Substitutions in a minibinder against a phage DNA ligase adenylation domain

The target was a protein annotated as the adenylation domain of a DNA ligase from an unclassified tailed phage (Caudoviricetes). The site comprised its N-terminal loop and neighbouring helical surfaces rich in aromatic and basic side chains. All structures and outcomes here were computed, and none has been tested experimentally.

Target sequence: MIRFPRRWNAITCINYLQRKIILNSIAYYKYDKSFVSDSYFDEMSHQLVQMQKDFTGNIEADTEYGYMMYDFDGSTGFDLPDRLFPHDKEYLTQMTEYYIRRHEKPKPVKKTTKTGRRKLF

Starting binder, 90 residues: QSIETLAEVEREVGEAYAGMPPIRNFLLSVLARIRASGGDLVEKLEESRQKVASIFGPDDDDKDPELRRAKRIVLAFIDRQIAEAKAAAQ

Structure prediction before any mutation:
């Protein structure tokens, strides 16, 4: 279960989990990358489902990505990027690409070997 | 209010994030809203603080030191504005 700073309100916590799940879905399904373990992703997903269920307001209207995540059931999230409004998709895709590039920072050692270079990141 | 100080914060954020346009633009947009609103309403400042503090969250800050630095700069500014707004309301 992910712990949030005490100063964060419920909407902030929900918005954060929505964003993190979408970013990881874009990374995983579009770029074949993962920022977190599969078990951590499942933990975030189940926690979001429970928090949205317990929320006393209107998830769809009151949260940043509720318009497309209000019915999220904790599944794999493969269709989440396609449910975004174009502006949100552009923004979150750019952030995902940025994070992929930051995690793929230039390798500290460049090795030249006779066996060729089929390594990826 | 701290128009000069806000301009300095905007400059520091711009310098801290030269290579991260989407995140820099988000942080700068928060500062622009504080400038436009006068920066003297505690409730609005707290809302801005929530948005900045939760971008990528604590688990990601150690993986992106530039983001951590820029978030700290903006959060420190917002916390000063909250304190000033509370003092002015006495």
């Amino acid at each position: 279960m992910i712990r949030f700073p005490r100063r964060w309100n419920a909407i902030t916590c929900i918005n954060y989990l929505q964003r993190k799940i979408i970013l990881n879905s874009i990374a995983y399904y579009k770029y074949d990358k993962s920022f977190v373990s599969d078990s951590y992703f499942d933990e975030m997903s189940h926690q979001l489902v429970q928090m949205q269920k317990d929320f006393t307001g209107n998830i769809e209207a009151d949260t940043e990505y509720g318009y497309m995540m209000y019915d999220f059931d904790g599944s794999t999230g493969f269709d989440l990027p396609d449910r975004l409004f174009p502006h949100d998709k552009e923004y979150l895709t750019q952030m995902t690409e940025y994070y992929i590039r930051r995690h793929e920072k230039p390798k500290p050692v460049k090795k030249t070997t006779k066996t060729g270079r089929r390594k990826l990141f | 209010q701290s128009i000069e100080t806000l301009a300095e914060v905007e400059r520091e954020v711009g310098e801290a994030y030269a290579g991260m346009p989407p995140i820099r633009n988000f942080l700068l947009s928060v500062l622009a809203r504080i400038r436009a609103s006068g920066g003297d309403l505690v409730e609005k400042l707290e809302e801005s603080r929530q948005k900045v503090a939760s971008i990528f969250g604590p688990d990601d800050d150690d993986k992106d030191p530039e983001l951590r630095r820029a978030k700290r700069i903006v959060l420190a500014f917002i916390d000063r504005q909250i304190a000033e707004a509370k003092a002015a309301a006495q």

In the starting model, binder residues at the beginning of helix 2 lay against target Tyr91, Gln94, Met95 and Tyr98. Binder helix 3 passed target Arg7, Trp8 and Thr12, and the acidic loop after it reached target Lys20 and Tyr40. Each variant was made from, and compared with, the best design so far, termed the reference.

Variant 1. Introducing M20P and F56L into the binder was predicted to improve binding greatly. In the loop before helix 2, binder Met20 had rested on target Tyr98, and proline reached Met95 as well. In helix 3, binder Phe56 had packed against target Leu23, Met95 and Tyr99, whereas leucine only grazed Trp8 and Tyr16. Binder Gln50, Ala53 and Asp59 gained contacts with target Asn9, Trp8 and Tyr16, respectively. The smaller side chain may have let helix 3 settle more closely, although the effects of the substitutions could not be separated. Both were carried forward into the new reference.

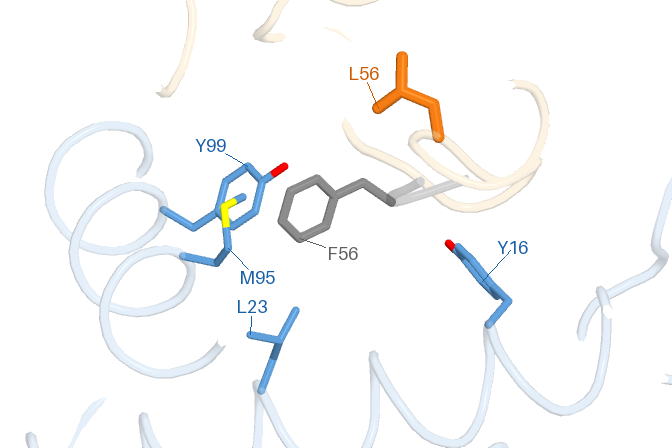
F56L near target Tyr16, Leu23, Met95 and Tyr99, with the old side chain in gray, the new one in orange and target residues in blue. The close-ups each come from a single predicted structure, whose polar contacts are dashed; only those that persist from model to model count as bonds in the text.

Variant 2. With P22N and L56F made, binding was expected to be severely compromised. Binder Pro22, in helix 2, had packed against target Tyr91 and Gln94, while binder Leu56 had touched the target only lightly. The variant could not be placed reliably, so its contacts were unknown. Since the starting design had accommodated Phe56, exchanging the rigid, nonpolar proline for asparagine was a plausible contributor. The reference was retained.

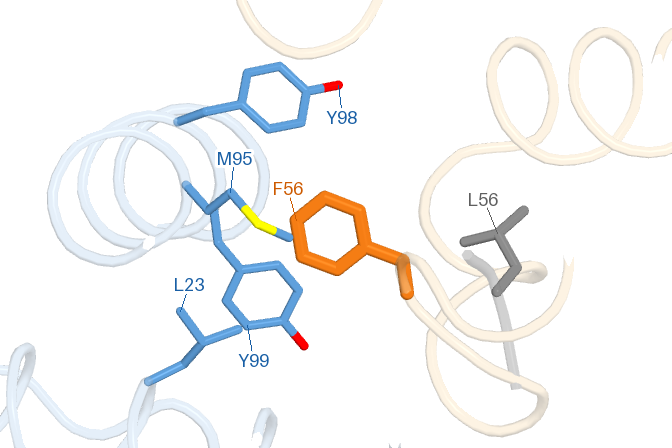
L56F with target Leu23, Met95, Tyr98 and Tyr99.

Variant 3. The computed binding verdict for D59A with D60F was a large deterioration. Both binder aspartates, in the loop after helix 3, had formed salt bridges with target Lys20 and hydrogen bonds with Tyr16, and Asp59 had also bonded to target Tyr40. Alanine and phenylalanine side chains can provide neither kind of interaction, which may explain why no dependable binding arrangement emerged. Neither substitution was kept.

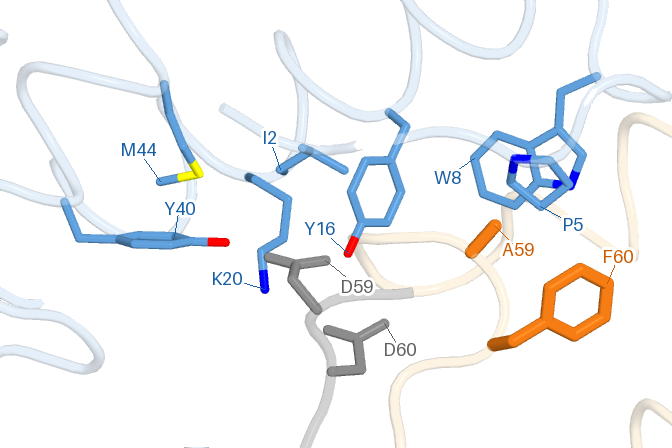
D59A and D60F, laid onto the earlier design's pose, with target Ile2, Pro5, Trp8, Tyr16, Lys20, Tyr40 and Met44.

Variant 4. In terms of predicted binding, E4Q with P20N was a step backward from the reference. Binder position 4 made no lasting contact as either glutamate or glutamine. Binder Asn20 kept the proline's contact with target Tyr98 but lost Met95, and binder Gln50 no longer packed on target Asn9. A polar amide was probably a poorer match for this nonpolar patch, though an indirect effect of E4Q could not be excluded. The reference stood.

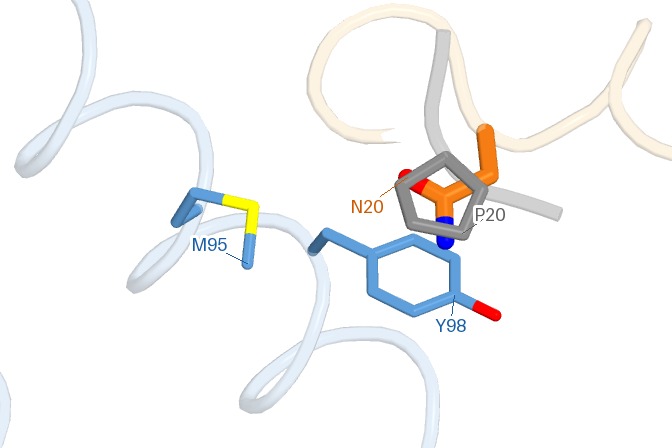
P20N beside target Met95 and Tyr98.

Variant 5. With P58R and D59P introduced, the modelled affinity fell sharply. Binder Pro58 had nestled among target Ile2, Phe4, Pro5 and Trp8, next to the polar network of binder Asp59. The variant bound in a different orientation, with its Arg58 forming a salt bridge to target Asp62 and its Pro59 making no persistent contact. Removing both a nonpolar anchor and a neighbouring carboxylate probably left the loop unable to hold its original site. The variant was discarded.

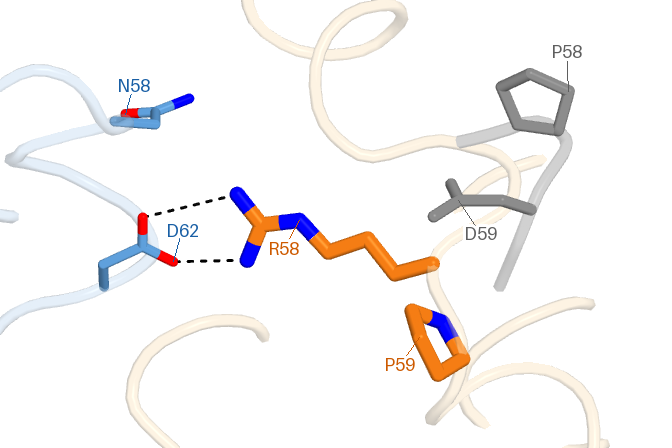
P58R and D59P with target Asn58 and Asp62, the old binder laid onto the new pose.

Variant 6. Introducing P20M and R49F was predicted to improve binding. In helix 3, binder Arg49 had placed a positive charge close to target Arg7. Phenylalanine removed that charge and packed against both Arg7 and Trp8, as suits an aromatic ring beside a guanidinium group and an indole. The restored binder Met20 lay on target Tyr99 and Arg102, in place of the proline's Met95 and Tyr98.

The binder shifted, bringing its Pro21 and Pro22 onto target Tyr98 and moving its Ser54 from target Trp8 to Thr12. Binder Asp61 now held the polar contacts previously made by Asp59. Relief of charge repulsion was a reasonable explanation for the gain, but R49F was not tested alone. This variant became the reference.

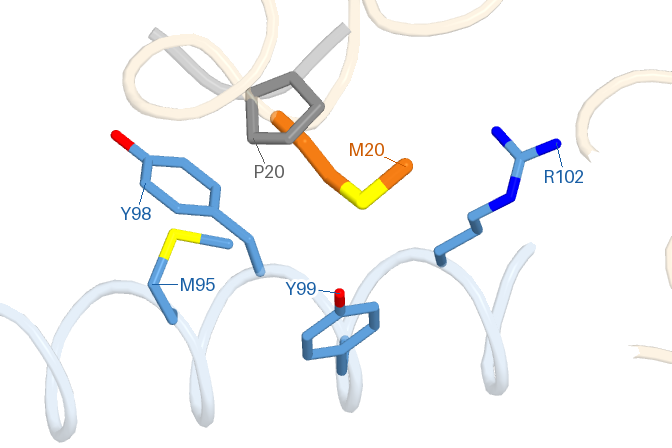
P20M with target Met95, Tyr98, Tyr99 and Arg102.

Variant 7. Making D61W and D79Y was expected to compromise binding heavily. Binder Asp61, in the acidic loop, had hydrogen-bonded to target Tyr16 and Tyr40 and paired with Lys20. Tryptophan instead packed against target Lys20, Leu23, Phe35 and Tyr99. In helix 4, binder Tyr79 still touched target Arg7 but lacked the aspartate's salt bridge. Aromatic packing apparently did not compensate for the lost charge pairs and hydrogen bonds, and the reference was unchanged.

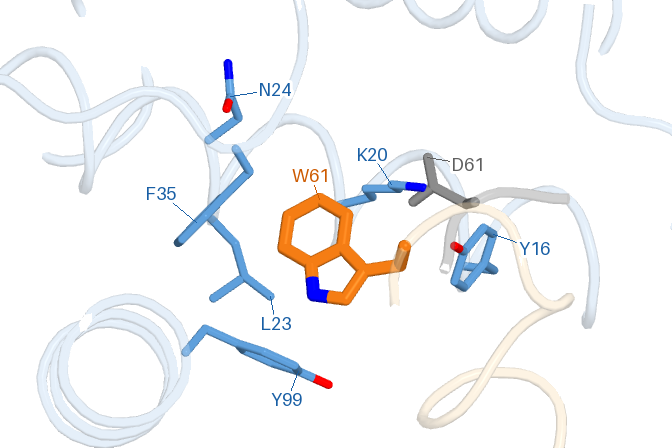
D61W with target Tyr16, Lys20, Leu23, Asn24, Phe35 and Tyr99, the old binder laid onto the new pose.

Variant 8. For R33K with Q81R, the computed verdict was that binding stayed about the same. These binder positions, in helices 2 and 4, had no stable contact with the target before or after substitution. A hydrogen bond from binder Asp60 to the backbone of target Arg3 disappeared, suggesting that it contributed little. The substitutions were not carried forward.

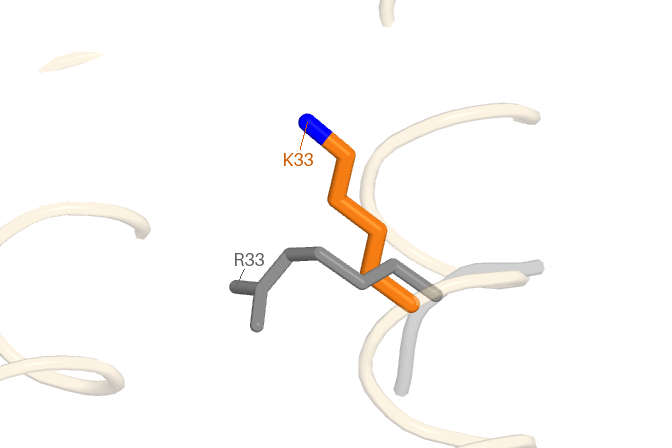
R33K, with no target residue close enough to be drawn.

Variant 9. In predicted binding, M20E with P21Y was a long step backward. Binder Glu20 gave up the methionine's contacts with target Tyr99 and Arg102 for packing on Tyr98 and a salt bridge with Arg101. Binder Tyr21 lost the proline's contact with target Tyr98. As the binder shifted, its Pro22 also left Tyr98, and its Pro58 left target Ile2 and Phe4. The new charge pair seemed a poor exchange for this nonpolar packing, and the reference was kept.

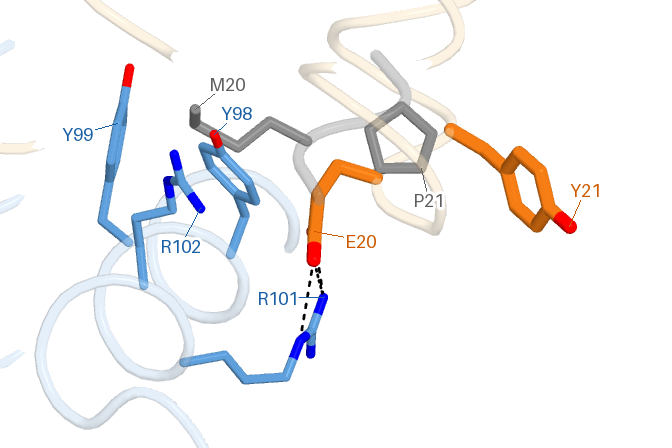
M20E and P21Y with target Tyr98, Tyr99, Arg101 and Arg102.

Variant 10. With P21F and I82G introduced, the predicted affinity dropped steeply. Binder Phe21, like tyrosine before it, failed to replace the proline on target Tyr98, and the same contacts of binder Pro22 and Pro58 were lost. Glycine removed the slight contact of binder Ile82 with target Arg7 and may also have loosened helix 4. The compact proline probably positioned the start of helix 2 in a way the larger ring could not. Neither change was adopted.

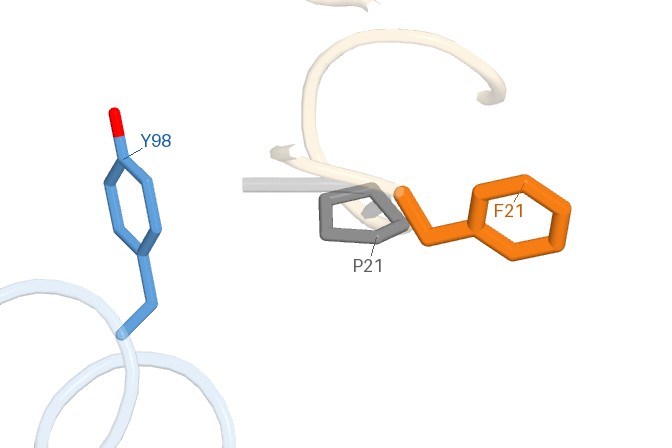
P21F beside target Tyr98.

Variant 11. Introducing F49W and E66D was predicted to weaken binding greatly. Binder Trp49 packed on target Arg7 and Trp8 as phenylalanine had, and binder position 66, in helix 4, had no sustained contact in either form. Farther away, binder Pro58 lost target Ile2 and Phe4. The local contacts did not account for so large a decline, although the bulkier indole or the weaker helix propensity of aspartate might have contributed. The reference remained in place.

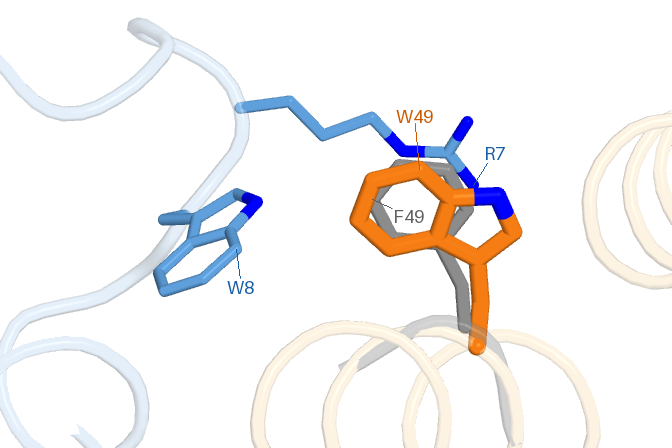
F49W with target Arg7 and Trp8.

Variant 12. With P21W and L67E made, binding was expected to be much impaired. Binder Trp21 moved off target Tyr98 to pack on Tyr91, Gln94 and Met95. In helix 4, binder Glu67 kept the leucine's contact with target Arg102 and added a salt bridge. However, binder Ile23 lost target Met95, and binder Pro58 traded target Ile2 and Phe4 for Pro5. The large ring may have disturbed the existing fit by more than the new contacts repaid. The variant was set aside.

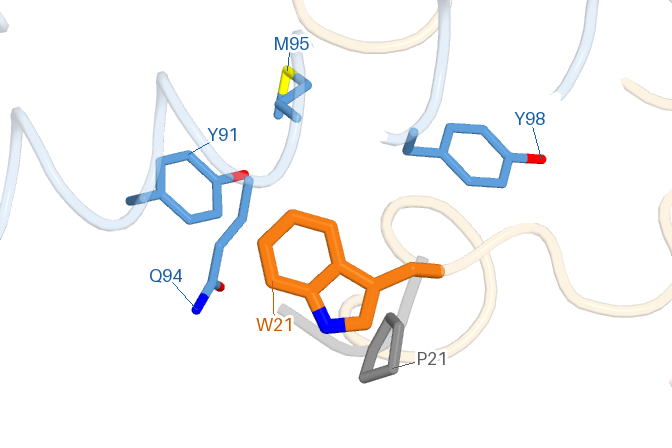
P21W with target Tyr91, Gln94, Met95 and Tyr98.

Variant 13. The computed verdict for L75V with D79G was much weaker binding. In helix 4, valine lost the marginal contact of binder Leu75 with target Trp8, and glycine abolished the salt bridge from binder Asp79 to target Arg7. Binder Pro58 again lost target Ile2 and Phe4. Together with variant 7, this suggested value in an acid at position 79, although both new residues also form helices less readily. The reference was retained.

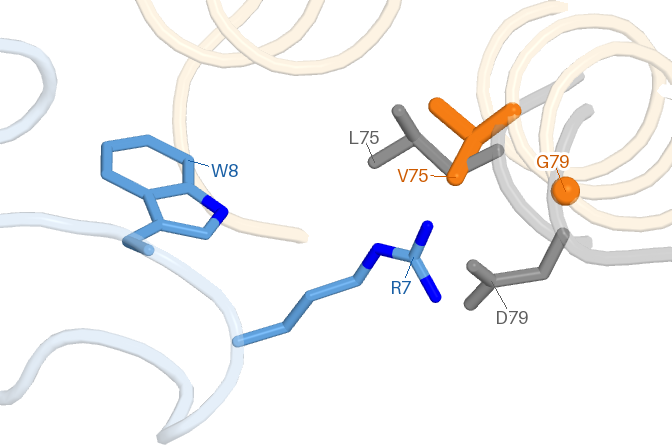
D79G and L75V with target Arg7 and Trp8.

Variant 14. In terms of modelled binding, F49R with I55L fell far behind the reference. Binder Arg49 again set a like charge beside target Arg7 and lacked the phenylalanine's packing on Trp8. Binder position 55, also in helix 3, only brushed target Arg19 as either residue. The binder shifted, and its Pro21 and Pro22 left target Tyr98. Because I55L was conservative, the result supported a role for Phe49 in variant 6 without proving it. Neither substitution was kept.

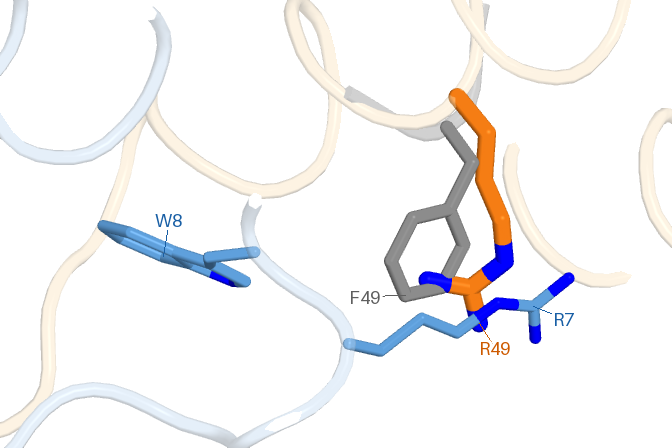
F49R with target Arg7 and Trp8.

Variant 15. With A16W and F49D introduced, the computed affinity fell substantially. Binder Ala16, in helix 1, had scarcely reached target Arg102, whereas tryptophan packed against it and made a backbone hydrogen bond with target Tyr98. Binder Asp49 formed a salt bridge with target Arg7 but lost Trp8. The binder moved, taking its Pro21 off target Tyr98 and its Pro22 off Met95. Complementary charge at position 49 appeared not to replace aromatic packing, though Trp16 could also have caused the displacement. The reference stood.

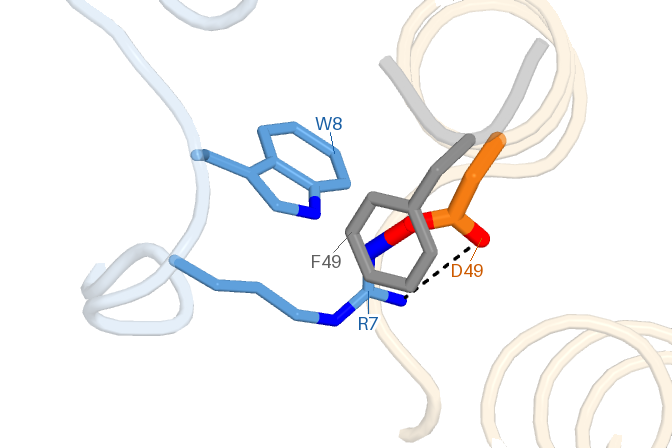
F49D with target Arg7 and Trp8.

Variant 16. Introducing P22K and L56Q was predicted to weaken binding severely. Binder Pro22 had packed against target Tyr91, Met95 and Tyr98, while lysine kept Tyr91 and otherwise reached only Gln94. Binder Gln56 grazed target Trp8 and Tyr16, where leucine had grazed Tyr16. The binder shifted, its Pro21 leaving target Tyr98 and its Pro58 leaving Tyr16. As in variant 2, a polar residue at position 22 probably suited the patch poorly, but position 56 changed on both occasions. The variant was not adopted.

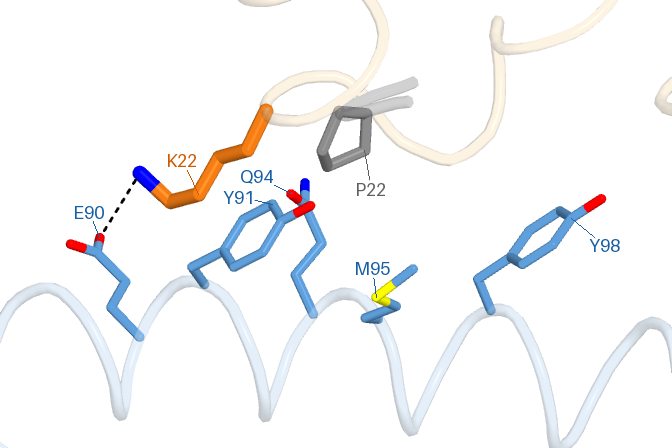
P22K with target Glu90, Tyr91, Gln94, Met95 and Tyr98.

The best design overall was variant 6, which had a confidently modelled interface and was predicted to bind far better than the starting binder. Because position 20 had returned to methionine, it differed from the start only by R49F and F56L.

Final binder: QSIETLAEVEREVGEAYAGMPPIRNFLLSVLARIRASGGDLVEKLEESFQKVASILGPDDDDKDPELRRAKRIVLAFIDRQIAEAKAAAQ

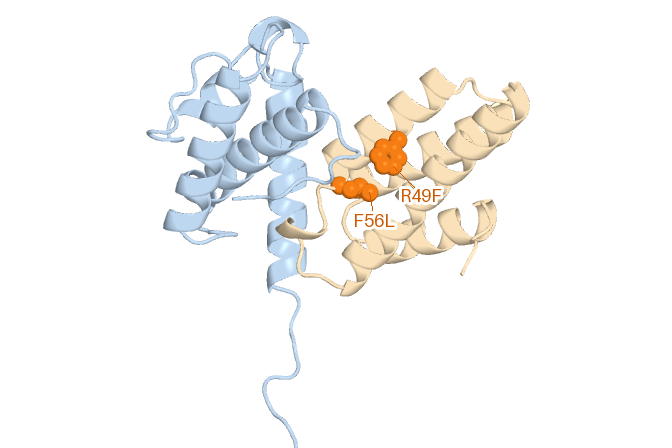
The final complex, with the target in pale blue, the binder in pale orange and the side chains that differ from the start as orange spheres.

All substitutions were made in pairs, so preferences at single positions remained inferences. Around target Arg7 and Trp8, the predictions favored phenylalanine at binder position 49 over arginine, aspartate or tryptophan, with an acid at position 79 to pair with Arg7. Binder Glu46 also paired with Arg7, and binder Gln50 and Ser54 supplied hydrogen bonds along helix 3, but these were never varied. Leucine was preferred at binder position 56, despite its slight contact.

On the target helix bearing Tyr91, Met95 and Tyr98, the predictions favored compact prolines at binder positions 21 and 22, preceded by nonpolar methionine or proline at 20. In the loop after helix 3, they favored binder Pro58 against the target's nonpolar N-terminal residues, followed by aspartates, finally Asp61, to engage target Tyr16, Lys20 and Tyr40. The changes to avoid were large aromatics at binder position 21, polar residues at 20 or 22, positive charge beside target Arg7, and removal of the loop's carboxylates. No variant that gained a new salt bridge at the expense of existing packing was predicted to bind better.